# A minibinder for a Micrococcus acetyltransferase

The target is a RimJ/RimL family N-acetyltransferase from Micrococcus, or possibly one domain of it.

Target sequence: MTGTARAQLRPLHSDDADAVLEGFRSDPVGMARQGDVSDEASARAYVDRMLESEATDAVAVVDPATDRLIGLVTVVRDEENRSGWFSYWLNSAWRGDAIMARAAATVADAELAEGGLERLELGHRANNPTSGSVARAAGFLHEGTQRGHFLIDGRRQDVHLYGRLPSDPQPAEKVRPLPWASDERPWSGR

The site spans several strands, which carry V76, D78, W85 and F150, a helix bearing Y46 and R49, and a loop from R33 to D36.

The starting binder has 63 residues: SDEEAVEKFYRMLVEGKAEPAEIAIELDKEKNLKDLLERLEQKLKEEGKESPESAFVFRALLR

Co-folded model of the target and the binder:
Amino acid sequence: MTGTARAQLRPLHSDDADAVLEGFRSDPVGMARQGDVSDEASARAYVDRMLESEATDAVAVVDPATDRLIGLVTVVRDEENRSGWFSYWLNSAWRGDAIMARAAATVADAELAEGGLERLELGHRANNPTSGSVARAAGFLHEGTQRGHFLIDGRRQDVHLYGRLPSDPQPAEKVRPLPWASDERPWSGR
Amino acid sequence: SDEEAVEKFYRMLVEGKAEPAEIAIELDKEKNLKDLLERLEQKLKEEGKESPESAFVFRALLR
């Protein structure tokens, strides 16, 4: 590689279903909370649900060489409150080069600057500490912990809650943003 | 059935097996969304299972 980004961003497209299925199959245990996607039909349904949702901004993380989806950042919007619930996942074969953190940071910045949102929020379970690392790299600040919030496989799991406002400072170790494939955004025309 | 839908989404909210974004998107496609949300909210209250995640899902869908 010549130092160019190994990933770029674009809106989710209807023909991404095969790559979404590959993402779910790359880590079935870790992906279980992202949806019930186990075959071509359920992957199609997943993509169709996101594209049909008027409340959802769905941003594909893609391999620039092929335009194939390798991950997703979703923001479910509460339009009355101008806030959004942030979620993300990355195909496990594509972990590295801080791709998930860079994608999350780039989308968070764009949502607050251009997307019309005034607050982003997310939560992650304590047994997924990578999700917390991504949130902090994307400029989210820890706001609290719901102690023992879920019972998962016989164990109580804490949920760590995060928020981000437009006025928040950039994180001390800001990750390099990812490029967008074009000017197209999921929130265009809102 | 309507009862099956309420149970499905209740489990998704309470068991932590789906992200709020996935739950909101699936709920938004249901035919009787308002009735479903009312029944779901009542079940969460009766069983003491309301959460910030479920509150966000309901807020996102009440437009």
């Amino acid at each position: 590689m010549t130092g160019t980004a190994r990933a770029q961003l674009r809106p989710l497209h209807s023909d991404d279903a095969d790559a979404v299925l590959e993402g779910f199959r790359s880590d079935p245990v870790g992906m279980a909370r992202q949806g019930d996607v186990s075959d071509e039909a359920s992957a199609r349904a997943y993509v169709d649900r996101m594209l049909e949702s008027e409340a959802t901004d769905a941003v594909a993380v893609v391999d620039p060489a092929t335009d194939r989806l390798i991950g997703l950042v979703t923001v479910v919007r509460d339009e009355e409150n101008r806030s959004g619930w942030f979620s993300y996942w990355l195909n496990s074969a594509w972990r590295g080069d801080a791709i998930m953190a860079r994608a999350a940071a780039t989308v968070a910045d764009a949502e607050l600057a251009e997307g019309g949102l005034e607050r982003l929020e997310l939560g992650h379970r304590a047994n997924n500490p990578t999700s917390g690392s991504v949130a902090r790299a994307a400029g989210f600040l820890h706001e609290g912990t719901q102690r023992g919030h879920f019972l998962i496989d016989g164990r109580r799991q804490d949920v760590h809650l995060y928020g981000r406002l437009p006025s928040d400072p950039q994180p001390a170790e800001k990750v390099r943003p990812l490029p967008w494939a074009s000017d197209e955004r999921p929130w265009s025309g809102r | 059935s309507d009862e099956e839908a309420v149970e499905k989404f209740y489990r998704m909210l309470v068991e932590g097996k789906a992200e709020p974004a996935e739950i909101a998107i699936e709920l938004d496609k249901e035919k009787n969304l308002k009735d479903l949300l009312e029944r779901l909210e009542q079940k969460l209250k009766e069983e003491g299972k309301e959460s910030p995640e479920s509150a966000f899902v309901f807020r996102a869908l009440l437009r």

All structures and binding changes here come from computation, not laboratory measurement. Each design is compared with the parent, the best design so far, and every mutation is in the binder.

## Around the binder's first loop

The starting binder cannot be placed reliably on the target, so neither its loop residue K17 nor E41 in helix 3 has known contacts. What is the predicted binding outcome of K17->R with E41->K?

A reduction. The placement stays uncertain, leaving no contacts to explain why.

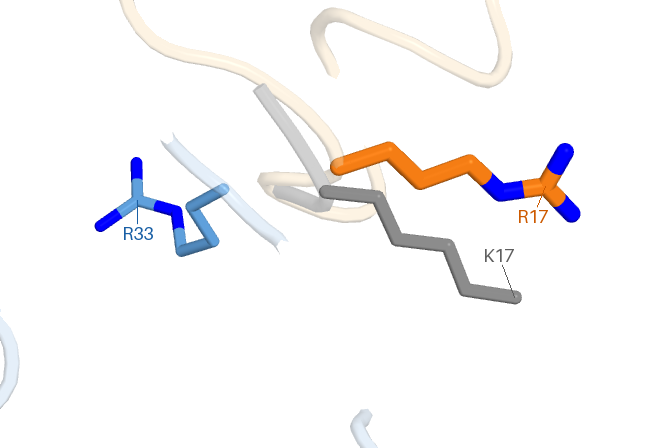
K17->R near target R33, with the old side chain gray, the new one orange and the target blue. In every panel, a dashed line is a polar contact in that particular model; the description keeps to bonds found in a majority of the models.

Say we pair K17->R with K49->Q, at another loop position without known contacts. Is a gain, a loss or no real change in binding expected?

A loss. Again there is no dependable structure to interpret, and the starting binder remains the parent.

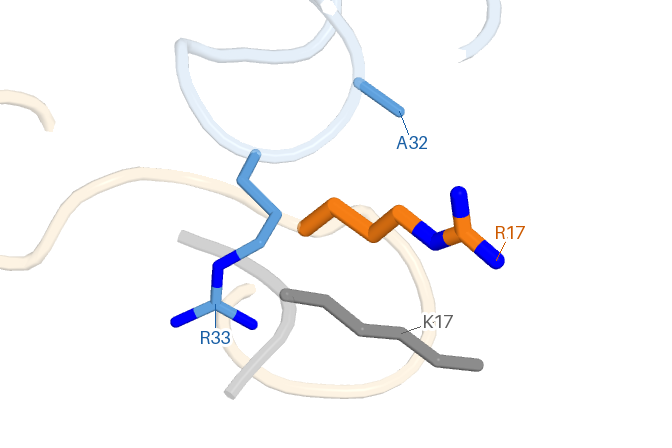
K17->R with target A32 and R33.

The binder's E19, in a loop, and E26, in helix 2, likewise have no assignable partners. Do E19->G and E26->F strengthen its modelled hold on the target?

Yes, greatly, and this design becomes the parent. The binder now settles into a defined position, with G19 grazing target R33 and Q34 and F26 making no lasting contact. Glycine's small size and flexibility may let the loop fit, though either mutation, or shedding two negative charges, could be responsible.

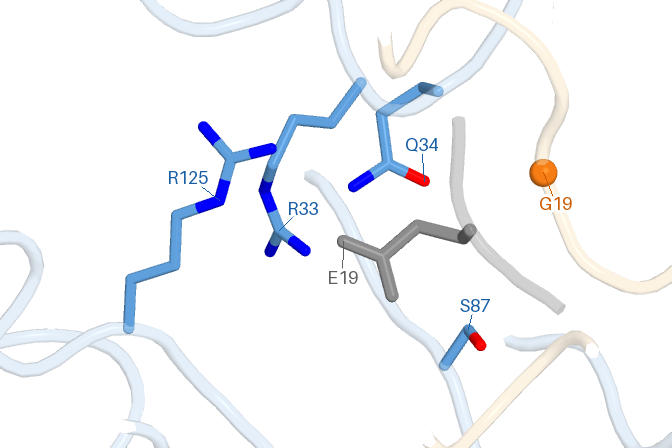
E19->G with target R33, Q34, S87 and R125.

In this parent, K17 brushes target A32, G35 and D36, and K49 brushes target F150. E53, in helix 4, forms a salt bridge with target R33 and rests against W85. How do K17->R, K49->Q and E53->M affect the computed favourability of binding?

It goes down sharply. The binder no longer has a reliable placement, so contacts cannot single out a cause.

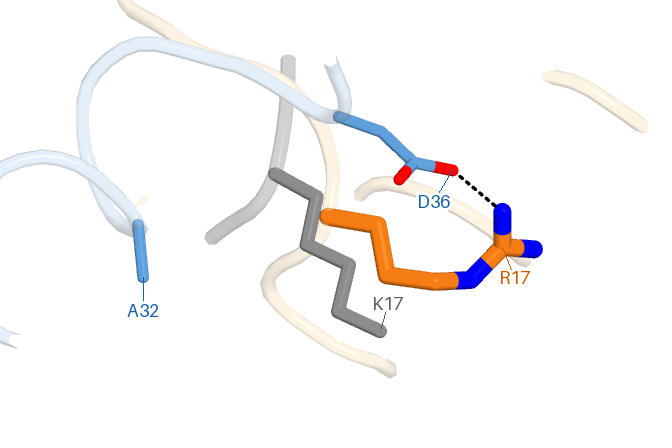
K17->R beside target A32 and D36.

Take K17->R and E53->M again, now with S54->L, at a helix 4 position lacking steady contact. Is predicted binding stronger or weaker?

Stronger, and all three are carried forward. R17 makes a salt bridge and a backbone hydrogen bond with target D36. M53 gives up the old salt bridge but lies against target W85, whose aromatic ring suits a nonpolar neighbour. Binder G19 gains a backbone hydrogen bond with target R33, while P20 and A24 meet target S87 and V76, respectively. L54 has no steady partner, yet comparison with the previous design suggests that adding it, keeping K49, or both make the difference.

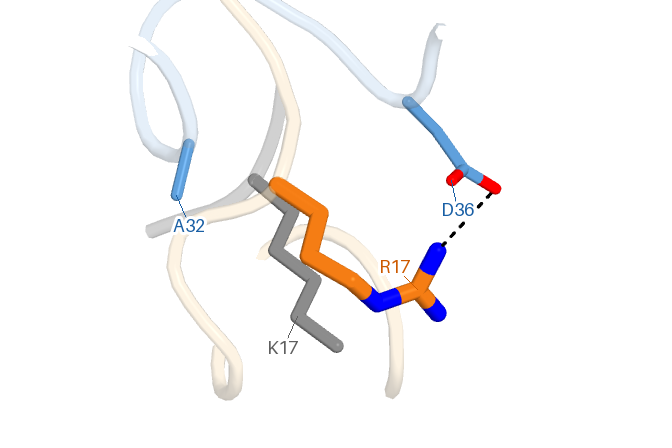
K17->R shown with target A32 and D36.

## The binder's helices and connecting loops

Neither the binder's loop residue L33 nor E38 in helix 3 keeps contact with the target. What binding outcome is predicted for L33->N with E38->K?

An improvement, giving a new parent. Neither new side chain engages the target, so the effect is probably indirect. Binder R17 adds a backbone hydrogen bond with target G35 and presses against D36, and F26 reaches target R49. Binder G19 loses its bond to target R33, and P20 its contact with target W85.

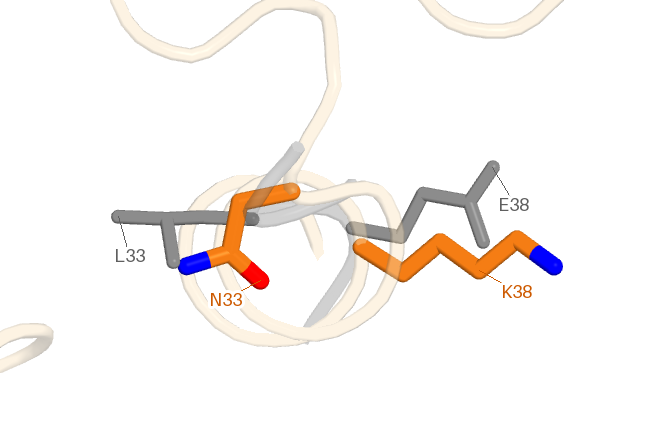
L33->N and E38->K, with the old binder laid onto the new pose and no target residue close enough to draw.

In and around helix 4, binder S51 touches target F150, A60 touches target D78, and R63 forms salt bridges with target D78 and E80. Say we introduce S51->H, A60->M and R63->E. Gain, loss or no real change in modelled binding?

A large loss. H51 still meets F150 and M60 reaches target V76 as well as D78, but E63 loses both bridges, and binder A21 leaves target T74. Repulsion between glutamate and the acidic patch is a plausible cause, though it is not isolated here.

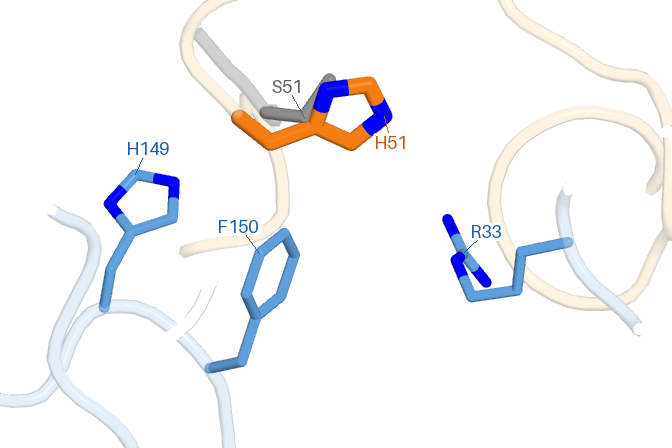
S51->H with target R33, H149 and F150.

Binder R17 holds target G35 and D36, while K38 has no steady partner. E22, in helix 2, lies against target Y46 and R49 and forms a salt bridge with the latter. Do R17->K, E22->G and K38->E tighten the predicted grip?

No, it becomes much weaker. K17 keeps only its packing and backbone bond with D36, and neither G22 nor E38 makes steady contact. Losing two salt bridges may contribute, and glycine may also loosen the helix.

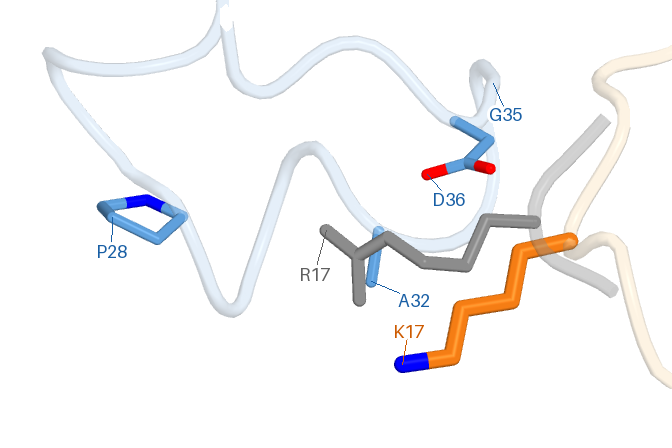
R17->K with target P28, A32, G35 and D36.

Near R17, binder G19 skims target R33, Q34 and G35. How do R17->K and G19->E affect the computed favourability of binding?

It falls steeply. K17 merely rests against target D36. E19 meets target Y46 and forms a salt bridge with R49, but binder E22 loses Y46 and F26 loses R49. The added glutamate may be competing with its neighbours for the same partners.

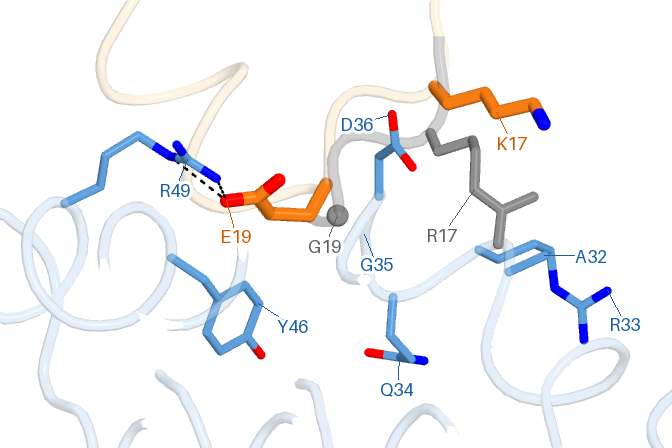
R17->K and G19->E with the target's A32 to D36 stretch, Y46 and R49.

Binder A60 sits against target D78, and R63 pairs with target D78 and E80. With A60->F and R63->M, is expected binding stronger or weaker?

Much weaker. F60 contacts target V76 and D78, and M63 still touches E80, but the salt bridges are gone. Position 63 is now neutral, so repulsion cannot be the explanation. The missing positive charge or the added bulk at 60 could be.

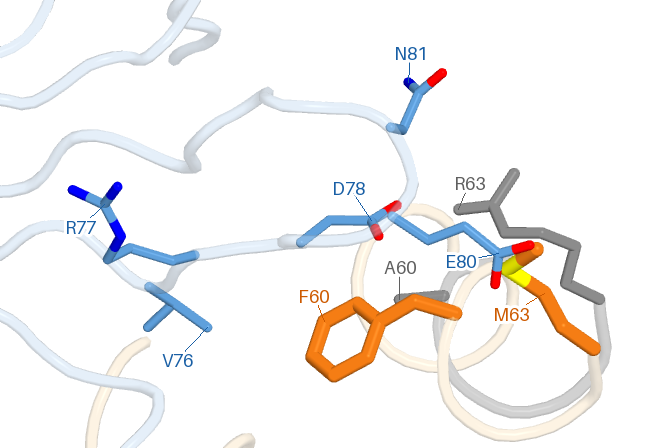
R63->M and A60->F with target V76, D78 and E80.

A24, in the binder's helix 2, nestles against target V76, and K49 only brushes target F150. What is the modelled binding outcome of A24->S with K49->A?

A large reduction. S24 keeps the V76 contact and A49 has no steady one, small changes that explain little. A hydroxyl may suit valine poorly, or the lysine may matter more than its contacts suggest.

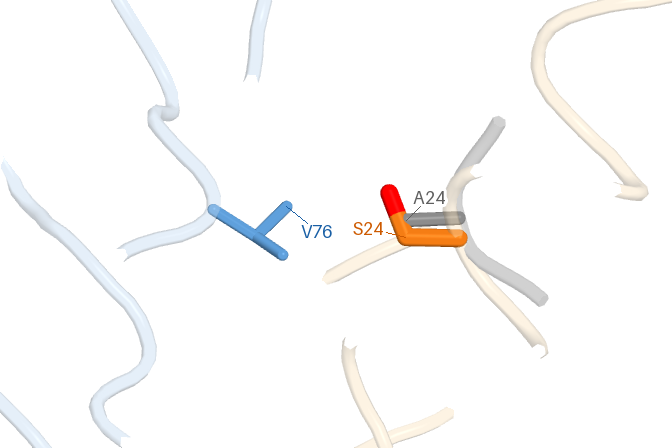
A24->S against target V76.

Binder Y10, in helix 1, has no steady target contact, while R17 bonds with target G35 and D36. Say we make Y10->R and R17->K. Gain, loss or no real change in predicted binding?

No real change, and the parent stays. R10 finds no partner. K17 keeps the G35 backbone bond and packing with D36, without the salt bridge. Unless R10 compensates, that bridge seems dispensable, which points to the accompanying mutations in the earlier R17->K designs.

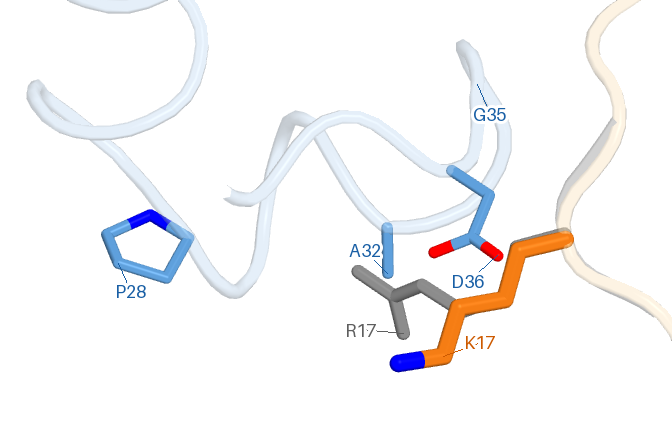
R17->K near target P28, A32, G35 and D36.

## Along the binder's helix 2

Binder P20 rests on target S87, and the loop residue G48 lightly touches target H149 and F150. Do P20->N and G48->V strengthen the modelled hold?

No, it weakens greatly, and the binder's placement becomes uncertain. Proline and glycine both favour distinctive backbone shapes, so either replacement might distort the binder.

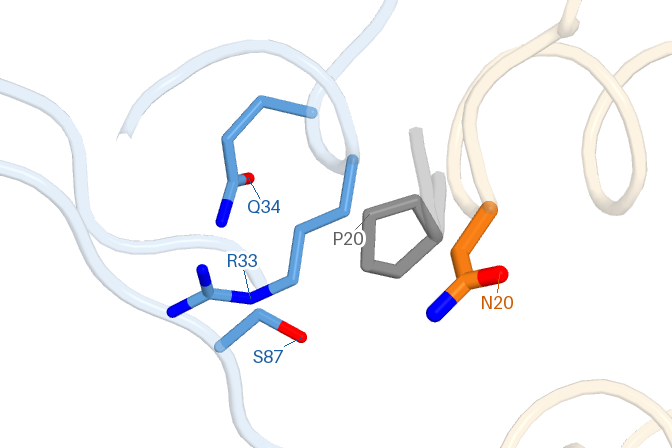
P20->N with target R33, Q34 and S87.

Binder E22 forms a salt bridge with target R49, as R59 in helix 4 does with target E121. How do E22->L and R59->H affect the computed favourability of binding?

It drops a long way. L22 lies against target Y46, R49 and M50, and H59 hydrogen bonds to target D78, but both bridges disappear. Elsewhere, binder G19, P20 and P52 gain contacts while R17 and E50 lose some. The new contacts apparently cannot replace the lost ones.

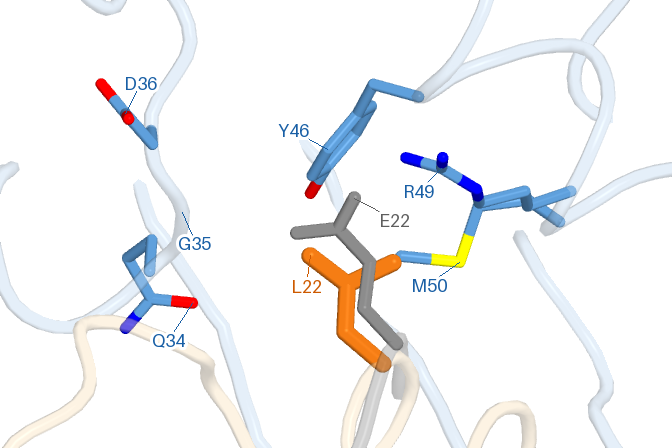
E22->L with target Y46, R49 and M50.

The binder's loop residue A18 grazes target R33, G35 and D36, while E22 engages target Y46 and R49. With A18->S and E22->A, is predicted binding stronger or weaker?

Far weaker. S18 only skims target A32 and R33, and A22 target Q34 and G35. Binder R17, I25 and F26 lose contacts with target G35, S53 and R49, respectively. Although never mutated alone, E22 may help seat helix 2.

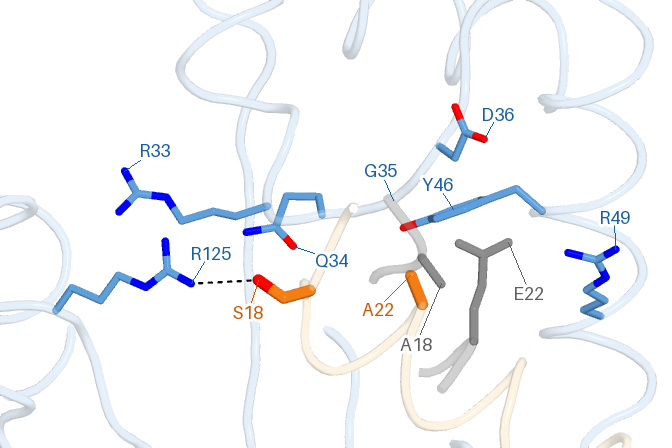
E22->A and A18->S with the target's R33 to D36 loop, Y46 and R49.

## The whole interface

The best design is the sixth, predicted to bind far better than the start. It carries K17->R, E19->G, E26->F, L33->N, E38->K, E53->M and S54->L.

Its sequence: SDEEAVEKFYRMLVEGRAGPAEIAIFLDKEKNNKDLLKRLEQKLKEEGKESPMLAFVFRALLR

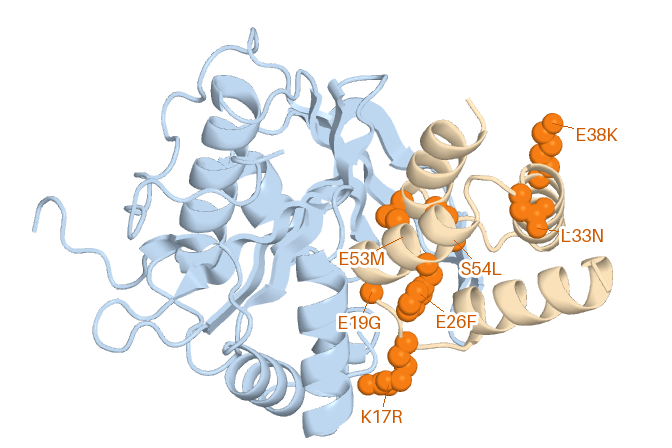
The final complex, with the target pale blue, the binder pale orange and side chains that differ from the start as orange spheres.

The predictions favour a binder that covers the target's strands with nonpolar side chains. Binder P20, A21, A24 and A60 supply compact ones, while P52, M53 and F56 gather on target W85. Binder I25 and F26 lie against the target helix at R49. Several of these roles rest on modelled contacts alone.

Around that core, the predictions favour complementary charges: glutamate at 22 for target R49, arginine at 59 for target E121, and arginine at 63 for target D78 and E80. Position 17 bonds to the target loop through its backbone and appears to accept arginine or lysine, with glycine preferred at 19.

Since the mutations come in groups, the cautions are inferences. The predictions argue against trading the charges at 22, 59 or 63 for extra packing, enlarging A60, making A24 polar, or replacing G19, P20, G48 or K49.